# Side-chain replacements in a minibinder against a Rickettsia methyltransferase

The starting design was an 89-residue helical minibinder that laid its second and third helices against ribosomal RNA small subunit methyltransferase G from Rickettsia conorii. All structures and effects on binding here were computed by structure prediction, and none was measured.

Target: MMEVPREIIEKLEIFQKLVKKWNKSINLVSDNTIHNFWQRHILDSLQLIQYIDNKEIHLVDIGSGSGLPGIVLSIAGVAQVSLIEADLRKCIFLEKASKISNNNIQIINQRIEKVEIDCSILTCRAFSNLNTIFNCIKNISVREKFLLLKGKNYLTEIVEAKERWLFGYLIHQSITCEEGKILEVSNLTKMI

Starting binder: NSAIDKKALRQMRKLRREFKKLRKSGNPEEKKAIKRVIKMIDKLRKNYKKSKDASDKRQMRKFLADLKGLYPEFKKQIKEGKEKKKKKN

Backbone model:
Amino acid sequence: MMEVPREIIEKLEIFQKLVKKWNKSINLVSDNTIHNFWQRHILDSLQLIQYIDNKEIHLVDIGSGSGLPGIVLSIAGVAQVSLIEADLRKCIFLEKASKISNNNIQIINQRIEKVEIDCSILTCRAFSNLNTIFNCIKNISVREKFLLLKGKNYLTEIVEAKERWLFGYLIHQSITCEEGKILEVSNLTKMI
Amino acid sequence: NSAIDKKALRQMRKLRREFKKLRKSGNPEEKKAIKRVIKMIDKLRKNYKKSKDASDKRQMRKFLADLKGLYPEFKKQIKEGKEKKKKKN
């Protein structure tokens, strides 16, 4: 079980309430996950912190609409987080939610493929396959690794990605979902 | 060097046989994914035989090592899937 300082838990509770409030008007999370929000969203995002050894880094979170995992990781101590979200309504939510964190959050209202940025770590709680992710981040330089929240089809996605990309990977078991995996990717290059 | 090339080609054939055998144990999605791995091995072997560039061959040997890394992951997933089935039954 992950131990978290009380003040971080309190900020995450404030964040949870804000997501639930805004979800009534915009689709930040699936409605069927609202009753179990802490497990399904907060803890699911927070578990990534155990794979972030140095928190004094720049993390980029793509497709960040609900702020998951990006805002959760910022609240948990990541010094600099950039959230990439193309939907203006979701970016307005992210601006309000970012104020909960004591750490720096930049919100980039832009399509992922148009963003040019450098970071140490890239996160995605993906609804897209690995090939789509790797193609859309072509202008983002990831120095250390990707931390990608994946479901039961993660090996199929890895195999399909290996057809076009070279990369190292580690697979970690999710602590919140039996079929969930955390895919850690490094040294990503496109095959010639 | 011919010795390095012969070793690489032997490893490709061995890995192909190992994935073919493992595929028999997989569920439908695993069978489909492993079939794609086998196709990648076949394409790698064809390209390796054609290549005259030492740098290209070095890259292809790195890719072979990468594909070898998939085997234990599939074996683990298939074993875990069978164990979950036994516990349900």
């Amino acid at each position: 079980m992950m131990e978290v300082p009380r003040e971080i838990i309190e900020k995450l509770e404030i964040f949870q309430k804000l997501v639930k409030k805004w979800n009534k008007s915009i689709n930040l999370v699936s409605d069927n996950t609202i009753h179990n929000f802490w497990q399904r969203h907060i803890l699911d995002s927070l578990q990534l912190i155990q794979y972030i050894d140095n928190k004094e880094i720049h993390l980029v979170d793509i497709g960040s609409g609900s702020g998951l995992p990006g805002i959760v990781l910022s609240i948990a101590g990541v010094a600099q987080v950039s959230l990439i979200e193309a939907d203006l309504r979701k970016c307005i939510f992210l601006e309000k939610a970012s104020k909960i964190s004591n750490n720096n959050i930049q919100i980039i209202n832009q399509r992922i493929e148009k963003v040019e940025i450098d970071c140490s770590i890239l996160t995605c709680r993906a609804f897209s396959n690995l090939n789509t992710i790797f193609n859309c981040i072509k202008n983002i330089s990831v120095r250390e690794k990707f931390l990608l929240l994946k479901g039961k089809n993660y090996l199929t996605e890895i195999v399909e990605a290996k057809e076009r990309w070279l990369f190292g990977y580690l697979i970690h078991q999710s602590i919140t979902c039996e079929e969930g995996k955390i895919l850690e990717v490094s040294n990503l290059t496109k095959m010639i | 060097n011919s010795a390095i090339d012969k070793k690489a080609l032997r490893q490709m054939r061995k890995l192909r046989r190992e994935f073919k055998k493992l595929r028999k144990s997989g569920n439908p999605e695993e069978k489909k994914a492993i079939k794609r791995v086998i196709k990648m091995i076949d394409k790698l072997r064809k390209n390796y035989k054609k290549s005259k560039d030492a740098s290209d061959k070095r890259q292809m040997r790195k890719f072979l090592a990468d594909l070898k890394g998939l085997y234990p992951e599939f074996k683990k997933q298939i074993k875990e899937g069978k164990e979950k089935k036994k516990k349900k039954n």

On binder helix 2, Arg36, Val37 and Met40 met the target helix around Val159 and Glu163. On helix 3, Phe63 and Asp66 lay against target Lys162, Leu70 against Tyr169, and Glu73, Phe74 and Gln77 against Leu155, while Lys84 paired with Glu178. Throughout, residues numbered above 150 are the target's, and the rest are the binder's unless marked otherwise.

## Candidate 1

Basically, alanine in place of both Val37 and Gly81, with threonine in place of Ser55, pushed predicted binding downward. Val37 had rested on target Val159, which alanine hardly reached. The other two positions had no lasting contact, so lost hydrophobic packing was the likeliest cause, despite new hydrogen bonds elsewhere.

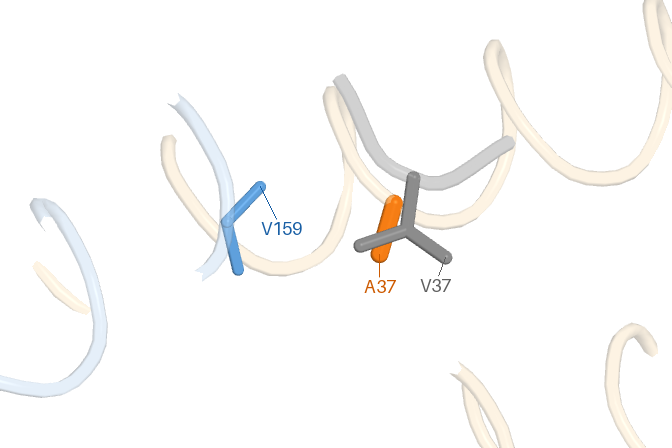
Alanine (orange) in place of Val37 (gray), beside target Val159 (blue). These views use one predicted model apiece and draw its polar contacts as dashes; some don't hold up in repeat predictions, and the text doesn't count them.

## Candidate 2

Alanine in place of Met40 and glutamate in place of Asp66 sharply weakened predicted binding. Met40 had covered target Lys162 and Glu163, and Asp66 had formed a salt bridge with Lys162. The candidate could not be placed reliably, leaving the cause open.

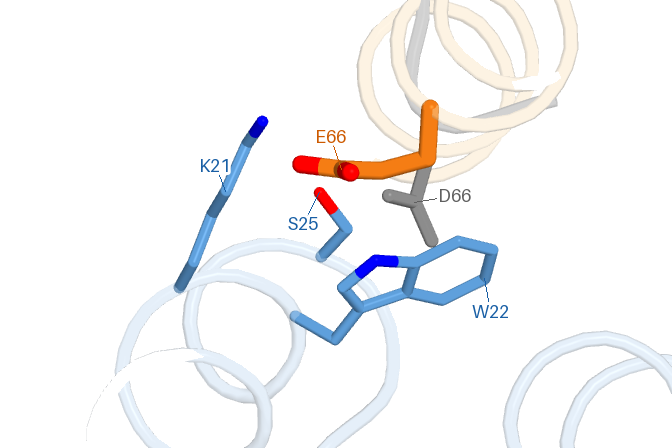
Glutamate in place of Asp66, with the old binder overlaid on the new pose near target Lys21, Trp22 and Ser25.

## Candidate 3

With isoleucine in place of Met40, tyrosine in place of Met60 and glutamate in place of Asp66, the modelled interaction was strengthened. Ile40 stayed against target Glu163, and Tyr60 reached Ile192. Glu66 kept the Lys162 salt bridge while adding packing on Leu166 and Phe167, a hydrogen bond to the Phe167 backbone, and another from its own backbone to Tyr169.

Glutamate's extra methylene plausibly supplied useful reach, though it had not sufficed alongside Ala40. All three replacements entered the reference, the best design so far.

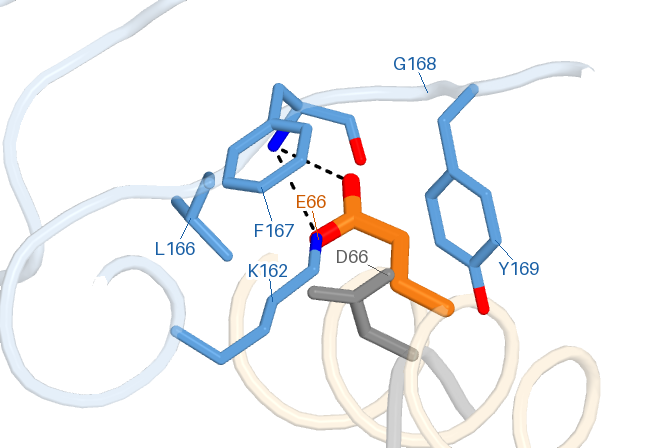
Glutamate in place of Asp66, with target Lys162, Leu166, Phe167 and Tyr169.

## Candidate 4

Tyrosine in place of both Arg45 and Glu66, with lysine in place of Gln59, pushed predicted binding far downward. No trustworthy pose emerged. Position 45 had been outside the interface, but tyrosine could not reproduce Glu66's salt bridge, and lysine put a charge where Gln59 had met hydrophobic Leu166 and Ile192. Either could have hurt.

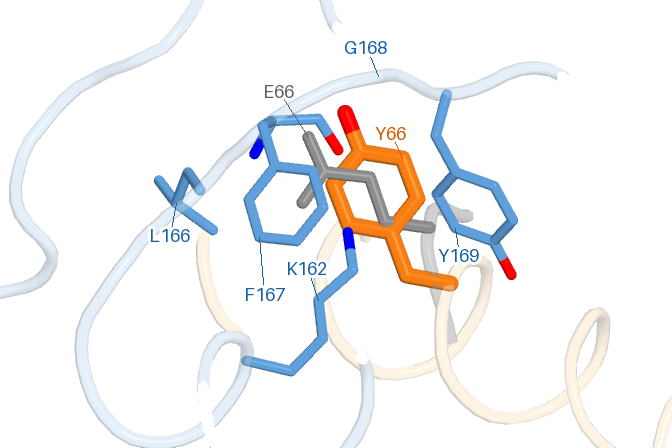
Tyrosine in place of Glu66, with target Lys162, Leu166, Phe167 and Tyr169.

## Candidate 5

Tyrosine in place of both Arg36 and Ile40, plus glutamine in place of Val37, greatly weakened modelled binding. The replacements removed arginine's charge, which had paired with target Glu160 and Glu163, and made Val159's partner polar. The rings may also have crowded the site, but the placement was too uncertain to tell.

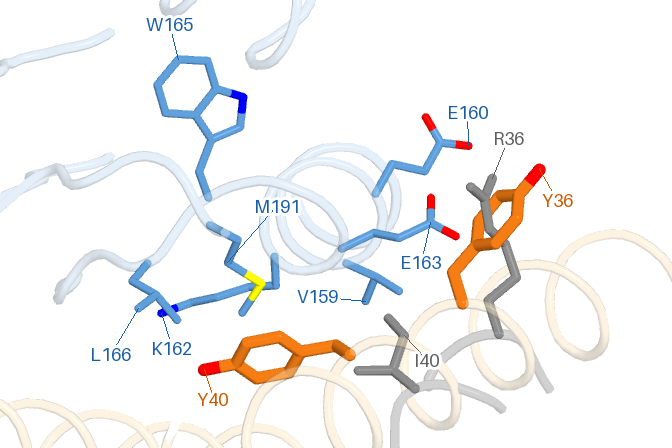
Tyrosines in place of Ile40 and Arg36, near target Val159, Glu160, Lys162 and Glu163.

## Candidate 6

In the variant with glutamine in place of both Glu18 and Lys62 and alanine in place of Lys87, the predicted interaction was strengthened. Only Lys62 had even brushed the target, at Asn187, and none of the new residues held a contact, so the contacts did not explain the gain. This became the reference.

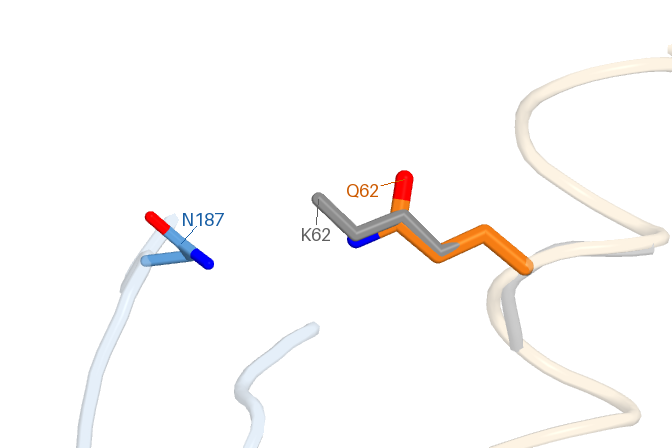
Glutamine in place of Lys62, near target Asn187.

## Candidate 7

Lysine in place of Gln59 and glutamine in place of Glu66 drove computed binding steeply downward. Lys59 lost the packing on target Leu166 and only grazed Ile192. Gln66 kept the bond to the Phe167 backbone, but traded the Lys162 salt bridge for a hydrogen bond and lost the bond to Tyr169. The two effects could not be separated here.

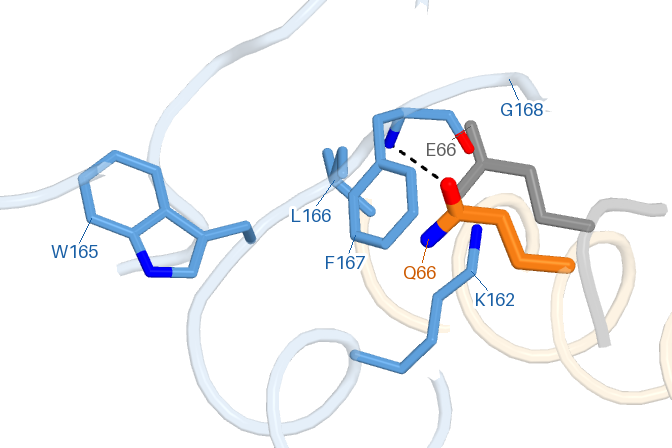
Glutamine in place of Glu66, with target Lys162, Leu166 and Phe167.

## Candidate 8

Histidine in place of Ala33, with isoleucine in place of both Gly69 and Phe74, severely weakened predicted binding. Ala33 had skimmed target Thr156 and Val159, Gly69 had skimmed Tyr169, and Phe74 had covered Leu155 and Val159. Added bulk or the missing ring might have been responsible, but there was no dependable pose to check.

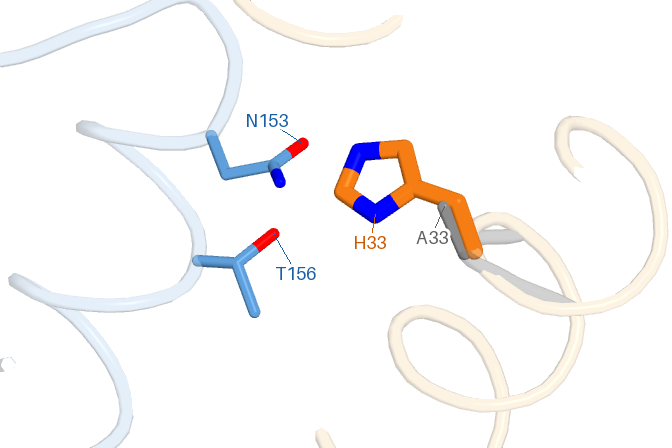
Histidine in place of Ala33, with the old binder overlaid on the new pose near target Asn153 and Thr156.

## Candidate 9

With leucine in place of both Ile40 and Phe74 and alanine in place of Phe63, the modelled interaction was weakened. Leu40 touched target Lys162 as well as Glu163. However, Ala63 gave up most of the ring's contact with Lys162, Leu166 and Met191, and Leu74 kept Leu155 but lost Val159. Arg36's salt bridge to Glu160 also disappeared.

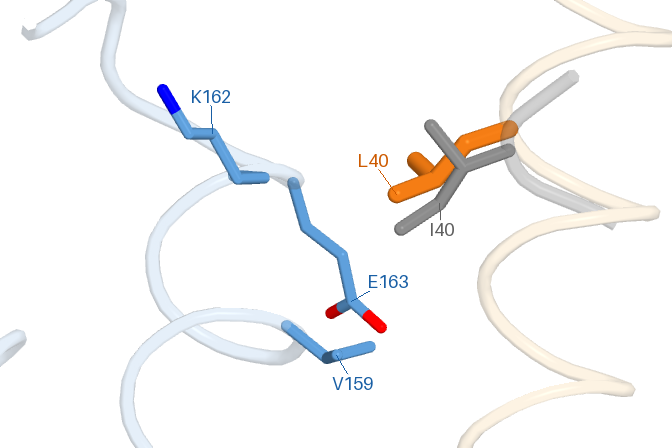
Leucine in place of Ile40, with target Val159, Lys162 and Glu163.

## Candidate 10

Basically, methionine in place of Phe63, tyrosine in place of Gln77 and asparagine in place of Lys84 left predicted binding about where it was. Methionine kept phenylalanine's partners. Tyr77 stayed on target Leu155 and added Tyr154 packing and a hydrogen bond to the Lys152 backbone, while Asn84 lost the Glu178 salt bridge. Gains and losses may have cancelled, and the reference stood.

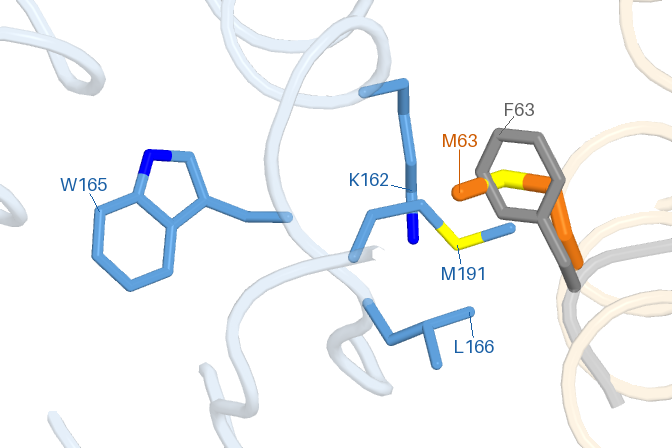
Methionine in place of Phe63, with target Lys162, Leu166 and Met191.

## Candidate 11

Arginine in place of Ile4 and alanine in place of Phe63 improved predicted binding. Position 4 had no steady contact in either form, and Ala63 left target Lys162 and scarcely reached Leu166 and Met191. The contacts offered no reason for the gain, but the ring was evidently dispensable here. Both replacements joined the reference.

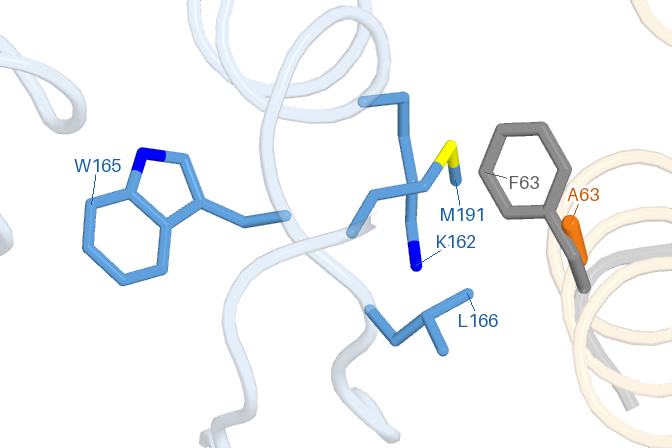
Alanine in place of Phe63, with target Lys162, Leu166 and Met191.

## Candidate 12

With tyrosine in place of Asp56, phenylalanine in place of Tyr60 and leucine in place of Phe74, the computed interaction was weakened. Positions 56 and 60 still met target Ile192, whereas Leu74 nearly lost Leu155 and Val159. As in candidate 9, leucine may have been too small to span that hydrophobic pair.

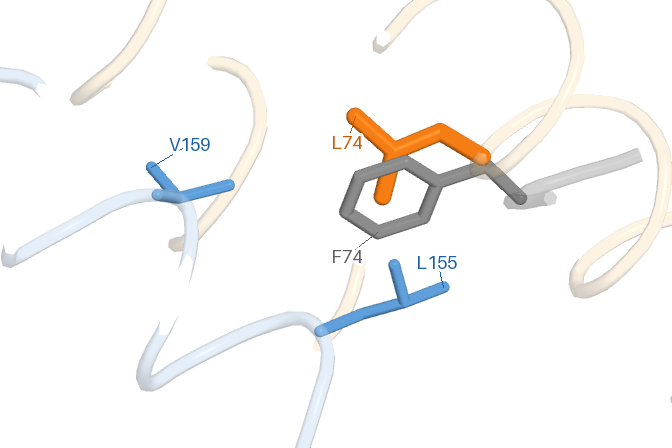
Leucine in place of Phe74, with target Leu155 and Val159.

## Candidate 13

Glutamate in place of Ile40, leucine in place of Gln59 and tyrosine in place of Lys84 pushed modelled binding downward. Where isoleucine had offered neutral packing, Glu40 set a negative charge beside target Glu163, probably repelling it. Leu59 also lost Ile192, and Tyr84 gave up the Glu178 salt bridge.

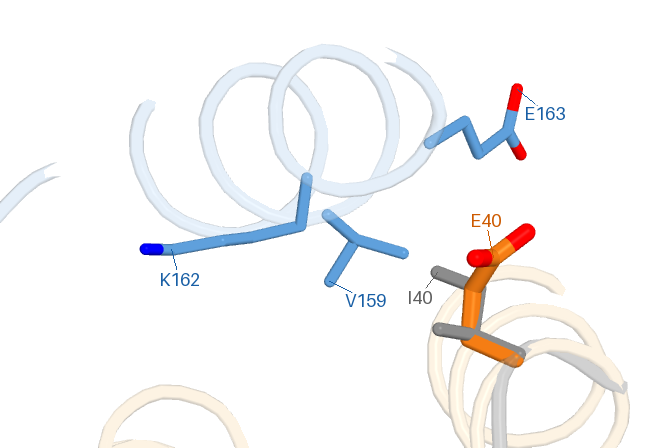
Glutamate in place of Ile40, with target Val159, Lys162 and Glu163.

## Candidate 14

Valine in place of Arg36, tryptophan in place of Leu70 and phenylalanine in place of Glu73 greatly weakened predicted binding. Valine could not make Arg36's salt bridges. Leu70 had fitted against target Ile158 and Tyr169, and Glu73 against Leu155 and Ile171, where large rings may have lacked room. The new pose was too uncertain to confirm this.

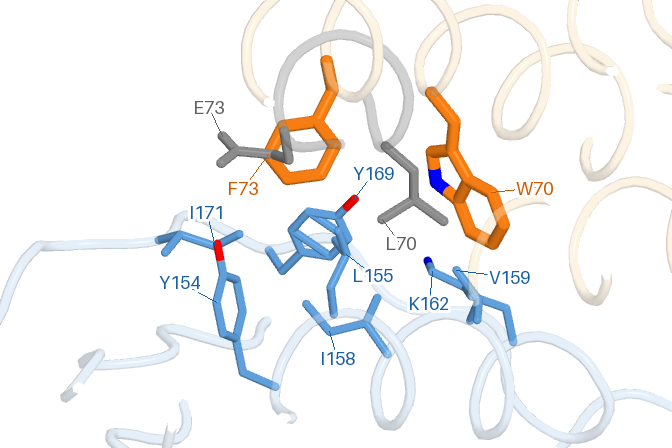
Tryptophan in place of Leu70 and phenylalanine in place of Glu73, near target Leu155, Ile158, Tyr169 and Ile171.

## Candidate 15

With alanine in place of Val37, methionine in place of Ile40 and aspartate in place of Glu66, the modelled interaction was much weakened. Met40 kept isoleucine's partners, but Ala37 again fell short of target Val159. Asp66 held the Lys162 salt bridge yet lost Leu166, Phe167 and Tyr169, suggesting that length mattered beyond charge.

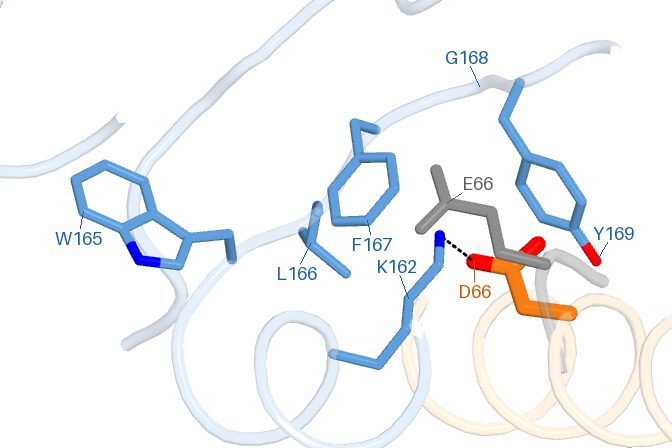
Aspartate in place of Glu66, with target Lys162, Leu166, Phe167 and Tyr169.

## Candidate 16

Leucine in place of Ile40, aspartate in place of Glu66 and isoleucine in place of Gly69 sent predicted binding far downward. Leu40 preserved the old packing, and Ile69 settled against target Tyr169. Asp66 again missed Leu166 and Phe167, and the binder's contacts with Ile192 vanished, losses that probably outweighed the new packing.

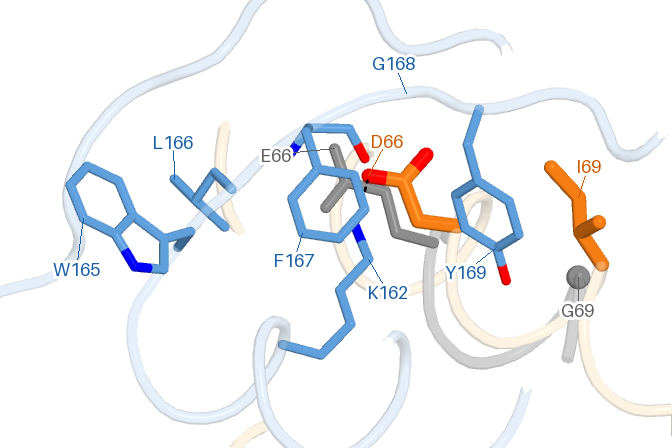
Aspartate in place of Glu66 and isoleucine in place of Gly69, with target Lys162, Phe167 and Tyr169.

## Candidate 17

Phenylalanine in place of Tyr60 and glutamine in place of Glu66 had essentially no effect on predicted binding, and the reference stood. Position 60 shifted from target Ile192 to Met191. Gln66 exchanged the Lys162 salt bridge for a hydrogen bond while retaining Leu166, Phe167 and Tyr169. The charge thus seemed optional, casting suspicion on Lys59 in candidate 7, although the reference had since changed.

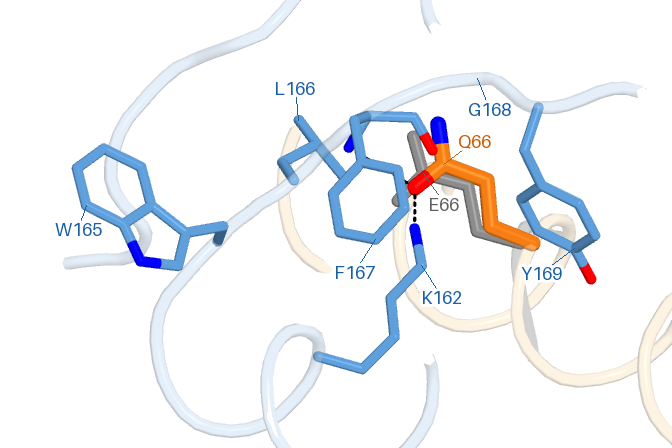
Glutamine in place of Glu66, with target Lys162, Leu166, Phe167 and Tyr169.

## Candidate 18

With glutamate in place of Gln11, asparagine in place of Gln59 and aspartate in place of Glu66, the computed interaction was greatly weakened. Position 11 stayed outside the interface. Asn59 lost target Ile192, and Asp66 lost Leu166 and Phe167. Each was a methylene shorter than its predecessor, again pointing to reach.

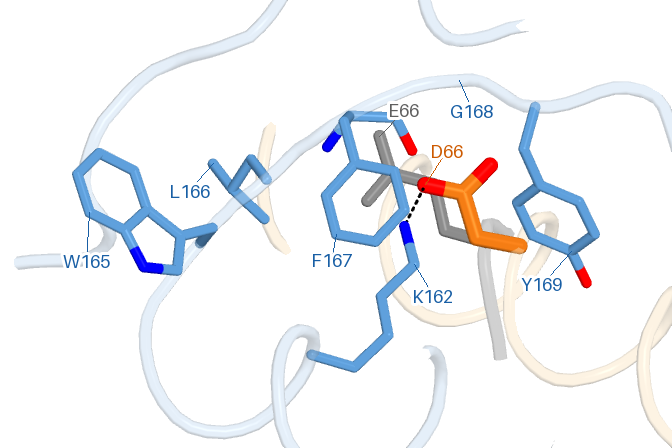
Aspartate in place of Glu66, beside target Lys162 and Trp165 through Tyr169.

## What this target wants

Candidate 11 was the best overall, with far better predicted binding than the start. It carried the replacements Arg4, Gln18, Ile40, Tyr60, Gln62, Ala63, Glu66 and Ala87.

Final binder: NSARDKKALRQMRKLRRQFKKLRKSGNPEEKKAIKRVIKIIDKLRKNYKKSKDASDKRQYRQALAELKGLYPEFKKQIKEGKEKKKAKN

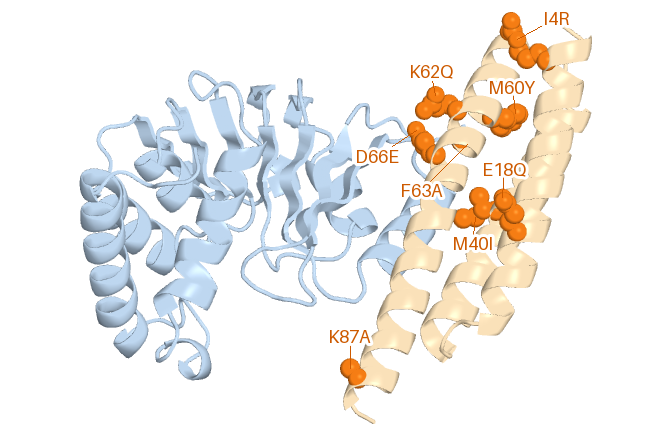
The final complex, with the target pale blue, the binder pale orange and side chains that differ from the start as orange spheres.

Every candidate combined replacements, so preferences at single positions remained inferences. The predictions most consistently favored a polar side chain at binder position 66 long enough to meet both target Lys162 and the Phe167 backbone: glutamate, or in one setting glutamine.

Around it, they favored hydrophobic cover, with Val37 on target Val159, Phe74 across Leu155 and Val159, Leu70 on Ile158 and Tyr169, and Ile40 against Lys162 and Glu163. Positive Arg36 complemented target Glu160 and Glu163, as Lys84 did Glu178, while Asp56, Gln59 and Tyr60 gathered around Ile192.

The predictions argued against aspartate at 66, lysine at 59, an acid at 40, smaller side chains at 37 and 74, and combinations that removed Arg36 while adding bulky rings to the interface.